Scientist: The target is a response regulator from Nitrososphaerota, with the sequence: MATANKIRVLIIDDNEDVTEAVSDYIESIGDSCTSVNDGKQGLEVIKKEGHNYDAIILDLAMPDFSGYQVLESLKNQGLIEPNNIIIFTASSILDKDVQELMLIGIKTILPKPLSLEHLDETINRFRH

The starting nanobody, numbered sequentially along its chain, is: EVQLVESGGGLVQAGGSLRLSCVASGITISFGPNAWYRQPPGNERDWVATIFSTHTAYADSVKGRFTVSRDNAKNTLYLQMNSLEPEDTATYYCWDFWDKIWGQGTLVTVSS

Here is the predicted structure of the unmutated complex.
Amino acid sequence: MATANKIRVLIIDDNEDVTEAVSDYIESIGDSCTSVNDGKQGLEVIKKEGHNYDAIILDLAMPDFSGYQVLESLKNQGLIEPNNIIIFTASSILDKDVQELMLIGIKTILPKPLSLEHLDETINRFRH
Amino acid sequence: EVQLVESGGGLVQAGGSLRLSCVASGITISFGPNAWYRQPPGNERDWVATIFSTHTAYADSVKGRFTVSRDNAKNTLYLQMNSLEPEDTATYYCWDFWDKIWGQGTLVTVSS
Repeated sequence: MATANKIRVLIIDDNEDVTEAVSDYIESIGDSCTSVNDGKQGLEVIKKEGHNYDAIILDLAMPDFSGYQVLESLKNQGLIEPNNIIIFTASSILDKDVQELMLIGIKTILPKPLSLEHLDETINRFRH
Repeated sequence: EVQLVESGGGLVQAGGSLRLSCVASGITISFGPNAWYRQPPGNERDWVATIFSTHTAYADSVKGRFTVSRDNAKNTLYLQMNSLEPEDTATYYCWDFWDKIWGQGTLVTVSS
């Protein structure tokens, strides 16, 4: 049985339970997932290897180097839209901030706790 | 082929309500950013409302009167328009930010 596309996902979230759960699920359905548990390391992976991923899931609330800081660095280098960035957060986001995220090229926002249905729907849009 | 098709426009008296629909085909519009815009006669397109994941945002002129929503099972974006005013008269367009596609529009006319 031939699969049409294998989707390659990068997840950046300091919570190892979250990255393990997401990675295990994605791999169970035949796609691949790379986990990074540190914001600064995640930023470096995007800058060096972002082209290897079809989608990048980024947590905003990480210690030491937050997802907001990752986004600011990527925005300054024009690297948001080319990298298919998806925000994954439990935080409330103000309406004006949602519009800004959309305008800089964020693909969507996934709420915590993770719904597998929402994850599937989001990933499948990149199979085109 | 990827297509967005709006419907539900028409003539309505001020104070009335309409519900617009935008049916997507060839793509799934779940959780991605989708928006409604409107173009009053002789004017440029103005932003009306956005749905982005589970978040919504509205232009100040429609806050409290319009509600954007999405039905993933039907692959359809909605705009519920209440307390319509003559200034709401426009052709309403659906927009998908991921594929950068407009619908063909549906005309809403609000008479005083």

Colleague: All structures and binding effects here are computed, and none has been tested experimentally.

Scientist: Would F to K at position 52 with A to I at position 57, both in CDR2, be worth keeping?

Colleague: No, predicted binding declines. The binder's F52 rests against the target's V98, M102 and I109, and A57 meets the target's D95. The variant has no reliable pose. Putting a charge on that greasy patch may be costly, though neither swap is isolated.

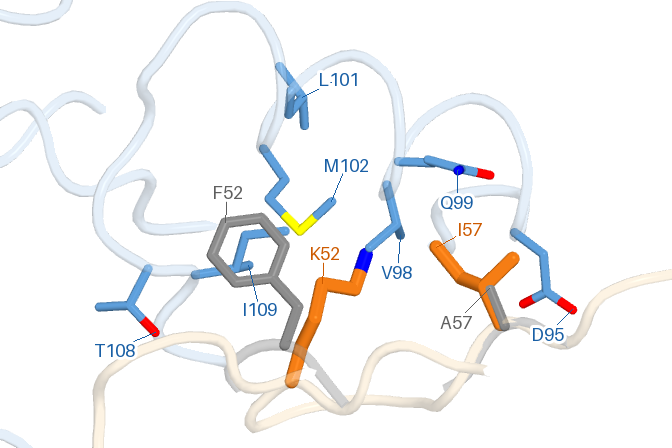
F to K at position 52 and A to I at position 57, overlaid on the earlier pose near target D95, V98, M102 and I109, with old side chains gray, new ones orange and target residues blue. The close-ups each come from a single predicted structure, whose polar contacts are dashed; only those that persist from model to model count as bonds in the text.

Scientist: What do G to L at position 26 in CDR1 and W to D at position 98 in CDR3 do together?

Colleague: Modelled binding weakens, and the pose becomes uncertain. G26 has no steady contact, whereas W98 spans the target's K107, T108, R125 and F126. Losing that broad ring is the likelier cause.

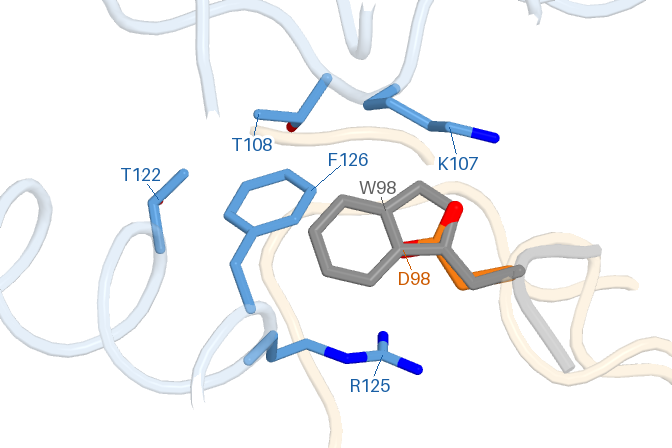
W to D at position 98, overlaid on the earlier pose near target K107, R125 and F126.

Scientist: Would you keep or drop S to T at position 53 in CDR2?

Colleague: Keep it as the new incumbent; predicted binding improves greatly. S53 hydrogen-bonds to the target's I109 backbone, while T53 instead touches the target's H118. Framework Y37 also gains a hydrogen bond to the target's Q99. The added methyl may reseat the binder, though other contacts disappear and the size of the gain is hard to explain.

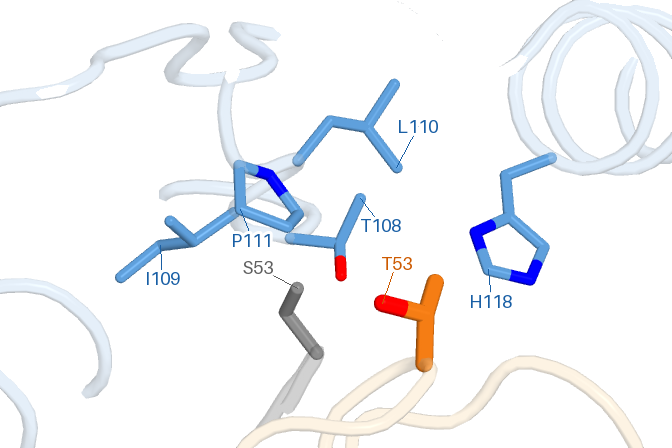
S to T at position 53, beside target I109, P111 and H118.

Scientist: Is H to I at position 55 in CDR2 worth adopting?

Colleague: No, computed binding declines. H55 only grazes the target's P111, whereas I55 lies against its I109. The binder's P33 loses the target's M102, but T50 gains it, so the contacts leave the decline unexplained.

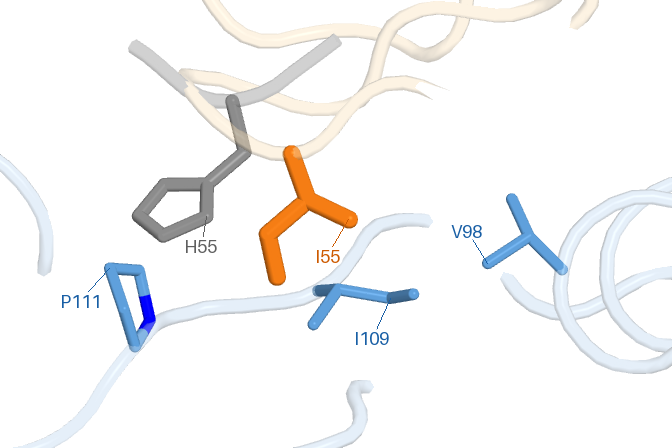
H to I at position 55, near target V98, I109 and P111.

Scientist: What follows from G to R at position 32 in CDR1?

Colleague: Binding is predicted to weaken. Glycine just brushes the target's R125, and arginine brings a second positive charge close to it. Repulsion is a plausible reason.

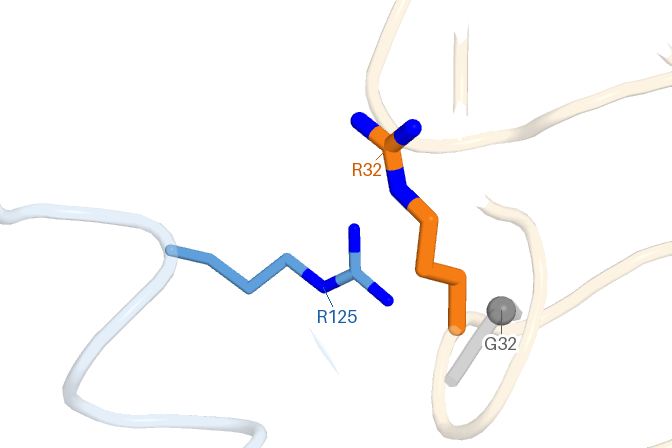
G to R at position 32, beside target R125.

Scientist: Keep or drop Y to Q at position 58 in CDR2 with D to T at position 99 in CDR3?

Colleague: Drop them; modelled binding suffers badly, with no dependable pose. In the incumbent, Y58 bonds to the target's D95 through its backbone, and D99 hardly reaches the target's R125. Those contacts don't account for so large a loss.

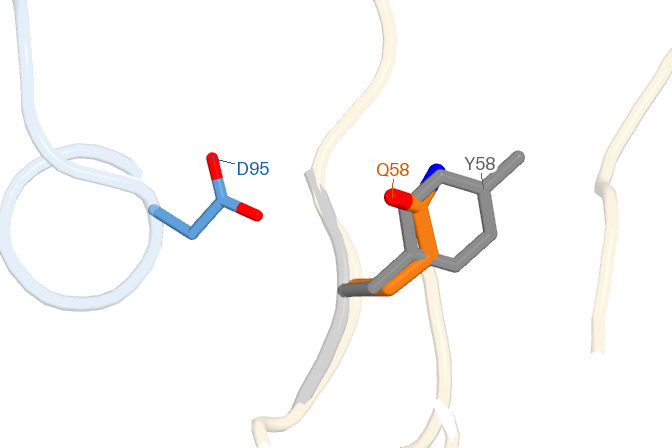
Y to Q at position 58, overlaid on the earlier pose near target D95.

Scientist: Would F to G at position 31 in CDR1 with F to R at position 52 be worth keeping?

Colleague: No, predicted binding falls sharply and the pose is unresolved. The swaps remove the rings lying against the target's E121 and its V98, M102 and I109. As with lysine, a charge at 52 may suit that nonpolar patch poorly, but the glycine could also be responsible.

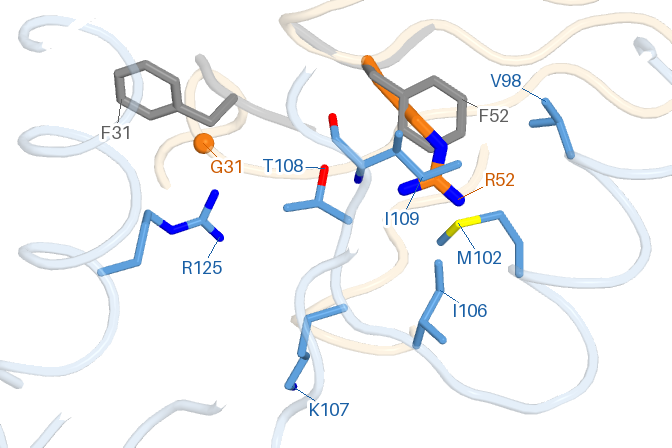
F to G at position 31 and F to R at position 52, overlaid on the earlier pose near target V98, M102, I109 and R125.

Scientist: How does F to Y at position 31 with H to I at position 55 affect binding?

Colleague: It weakens in the model. Y31 retains contact with the target's E121, reaches H118 and hydrogen-bonds to E117, while I55 again meets I109. The binder's Y37 loses its bond to Q99. The isoleucine is already unfavorable alone in this incumbent, so tyrosine's own effect is unclear.

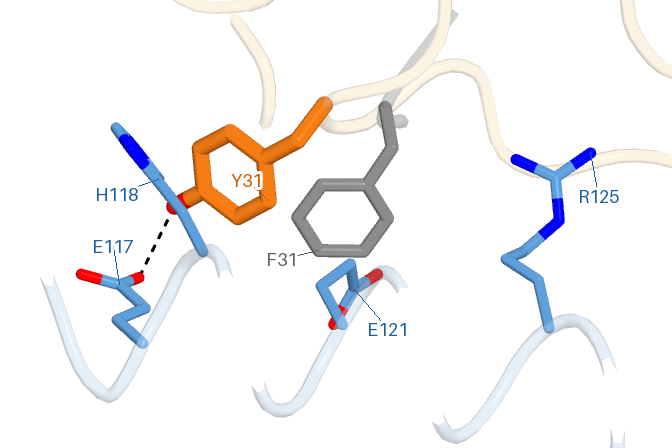
F to Y at position 31, near target E117, H118 and E121.

Scientist: Keep or drop F to Y at position 31 with G to R at position 32?

Colleague: Drop them; computed binding suffers. Y31 again bonds to the target's E117, but R32 sits close to its R125, and the binder's F52 loses M102. The new hydrogen bond apparently cannot offset the like charges.

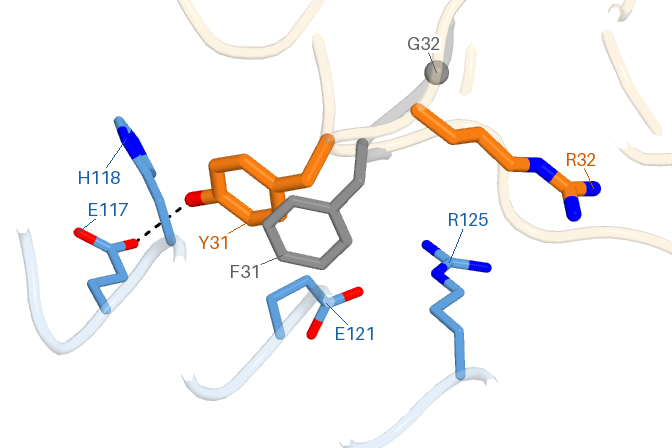
F to Y at position 31 and G to R at position 32, near target E117, E121 and R125.

Scientist: Is K to H at position 100 in CDR3 worth adopting?

Colleague: No, predicted binding declines steeply, leaving no trustworthy pose. K100 forms a salt bridge with the target's E81. Histidine is shorter and mostly neutral, and since it is the only swap, that charge pair probably matters a great deal.

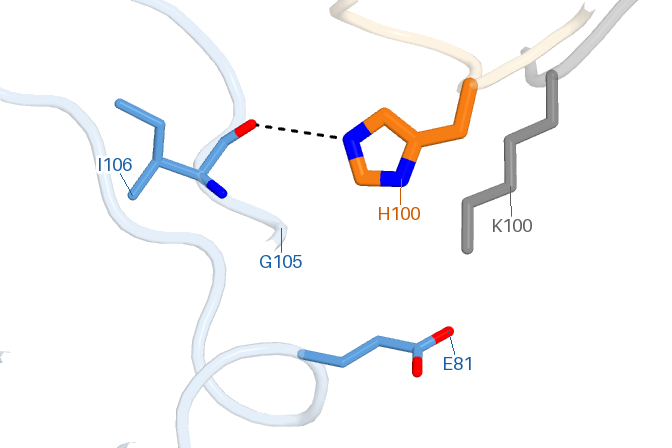
K to H at position 100, near target E81.

Scientist: What does F to N at position 97 in CDR3 do?

Colleague: Modelled binding becomes much stronger, making this the incumbent. Like phenylalanine, N97 touches the target's M102, but it also hydrogen-bonds to the backbone of the target's I106 and K107. Its small amide likely helps by satisfying those polar groups.

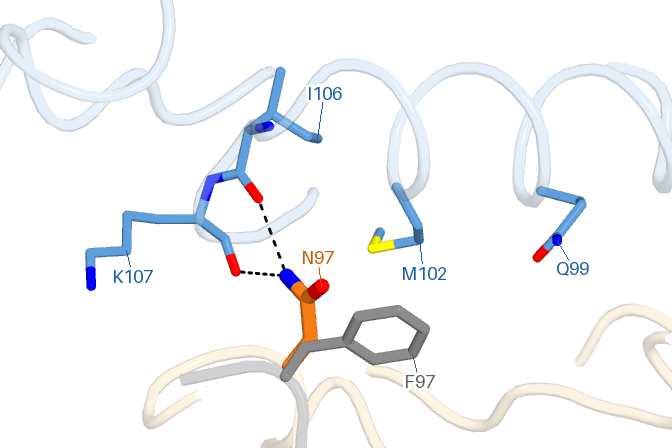
F to N at position 97, beside target M102, I106 and K107.

Scientist: Keep or drop F to I at position 31 with A to P at position 57?

Colleague: Drop them; predicted binding suffers heavily. I31 holds the target's H118 and E121 and adds T122, while P57 meets D95 and V98 as alanine does. However, the binder's Y37, W47 and T50 lose contacts with Q99, D95 and V98, respectively. Proline may distort the backbone, but either swap could be the cause.

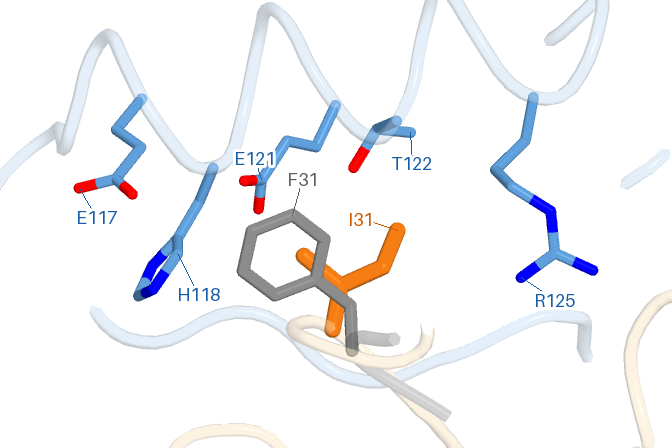
F to I at position 31, near target H118, E121 and T122.

Scientist: Would F to V at position 52 with N to Y at position 97 be worth keeping?

Colleague: Yes, computed binding improves, and both enter the incumbent. V52 keeps the target's V98 and I109 and trades P111 for M102. Y97 stays against M102 but exchanges the backbone bonds for a hydrogen bond to the target's Q99. A smaller nonpolar group evidently fits at 52, although the credit is shared.

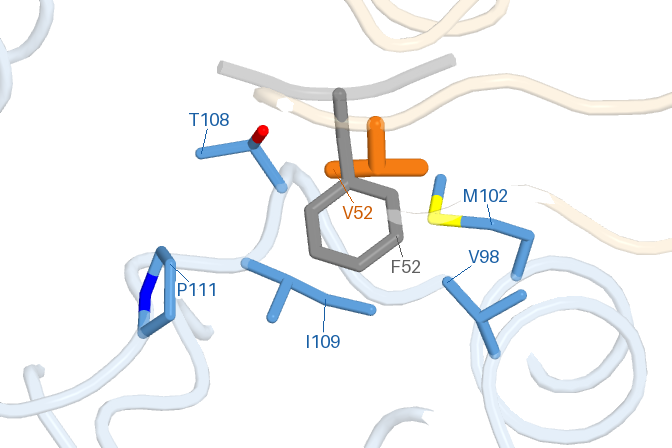
F to V at position 52, near target V98, M102 and I109.

Scientist: What comes of H to I at position 55 with Y to F at position 97?

Colleague: Predicted binding strengthens, so this becomes the incumbent. H55 has been touching the target's S91, L94 and P111; I55 settles against I109 and P111. F97 keeps M102 and gives up the bond to Q99, which the binder's Y37 regains. Isoleucine fares worse in the earlier variants, so either its changed surroundings help or the swap at 97 carries it.

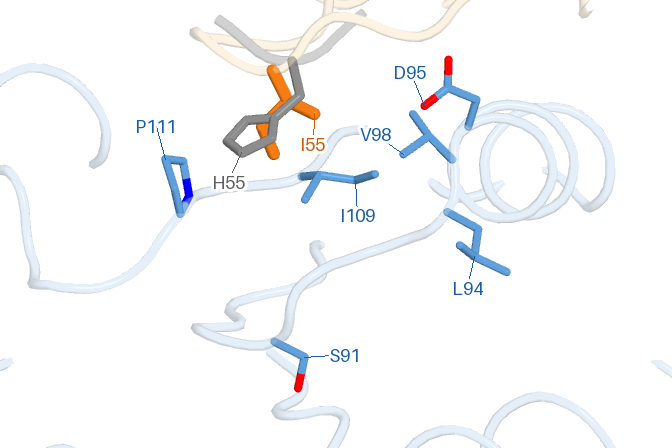
H to I at position 55, near target S91, L94, I109 and P111.

Scientist: Keep or drop S to G at position 30 in CDR1?

Colleague: Either way; modelled binding hardly shifts, and the incumbent stays. The backbone of S30 bonds to the target's R125. With glycine, the binder's neighboring I29 takes over that bond, suggesting the serine side chain contributes little.

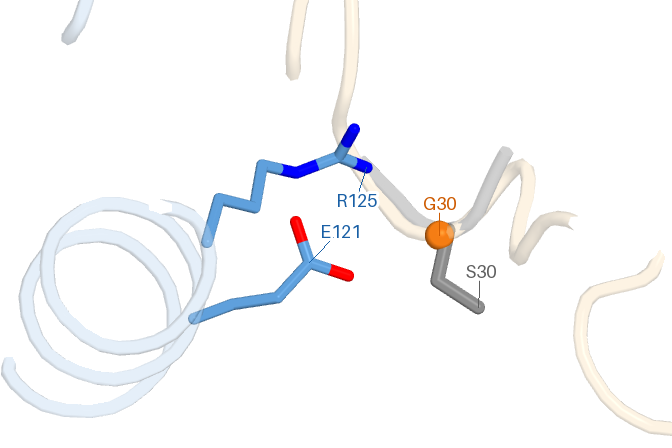
S to G at position 30, near target E121 and R125.

Scientist: Is W to L at position 98 worth adopting?

Colleague: No, predicted binding declines. Leucine still reaches the target's K107 and R125 but loses T108, T122 and F126. Being nonpolar seems insufficient here without the breadth of tryptophan.

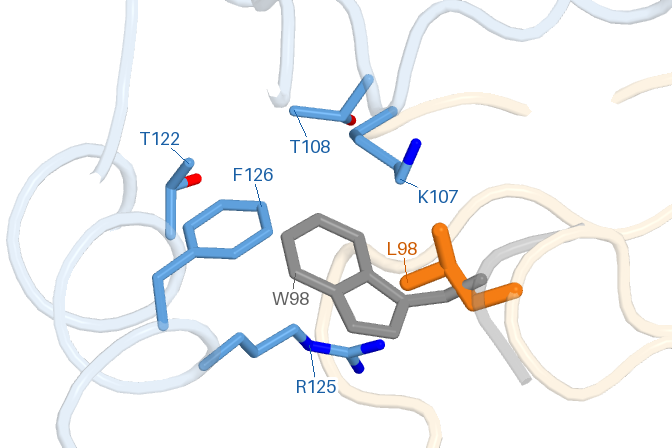
W to L at position 98, near target K107, T108, T122, R125 and F126.

Scientist: What is the effect of T to W at position 53 with A to R at position 57?

Colleague: Computed binding weakens. W53 preserves threonine's present contacts with the target's I109, P111 and H118 and adds L110 and E121, while R57 forms a salt bridge with D95. Yet the binder's F31 loses E117 and H118, and S30 loses R125. The extra bulk may displace CDR1.

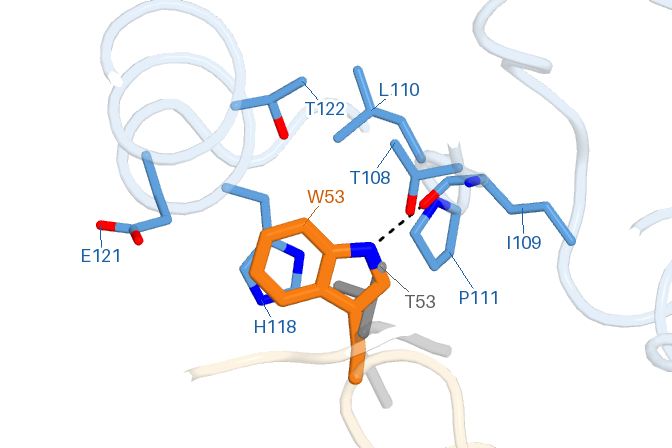
T to W at position 53, near target I109, L110, H118 and E121.

Scientist: Keep or drop F to I at position 97?

Colleague: Either way; predicted binding is about the same, so phenylalanine stays. Both side chains rest against the target's M102, suggesting that this contact needs no aromatic ring.

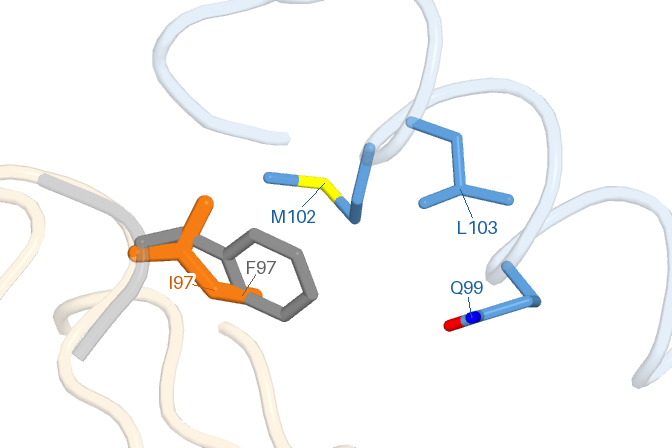
F to I at position 97, near target Q99, M102 and L103.

Scientist: Which design is best overall?

Colleague: The incumbent, with a confidently modelled interface and far better predicted binding than the start. It carries F to V at position 52, S to T at position 53 and H to I at position 55, with 97 back to phenylalanine: EVQLVESGGGLVQAGGSLRLSCVASGITISFGPNAWYRQPPGNERDWVATIVTTITAYADSVKGRFTVSRDNAKNTLYLQMNSLEPEDTATYYCWDFWDKIWGQGTLVTVSS

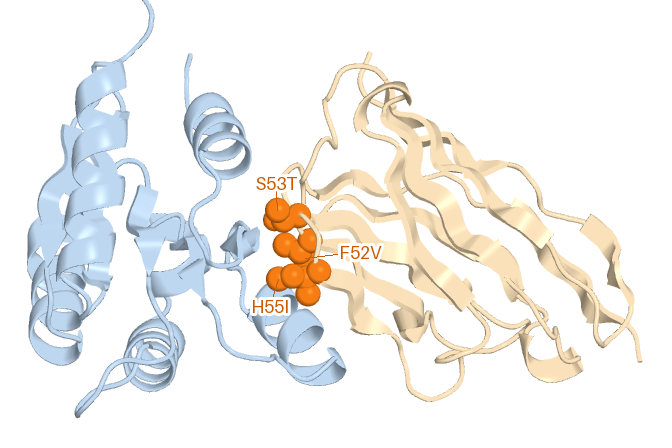
The final complex, with the target pale blue, the binder pale orange and side chains that differ from the start as orange spheres.

Scientist: What does this target want from a binder?

Colleague: The predictions favor compact, uncharged CDR2 side chains over the target's M102, I109 and P111: valine at 52, threonine at 53 and, depending on its surroundings, isoleucine at 55. In CDR3 they favor a broad tryptophan at 98 between the target's K107 and F126, and a lysine at 100 facing E81. Position 97 covers M102 and accepts varied side chains, with asparagine offering backbone bonds in one setting. The binder's F31 lies along the target's E117, H118 and E121, while Y37, W47 and T50 hydrogen-bond to its Q99.

They argue against a positive charge at 32 beside the target's R125, shrinking W98 or losing the charge at 100. Less certainly, since those swaps come in pairs, they disfavor charge at 52, replacing F31, and bulk or proline at 57.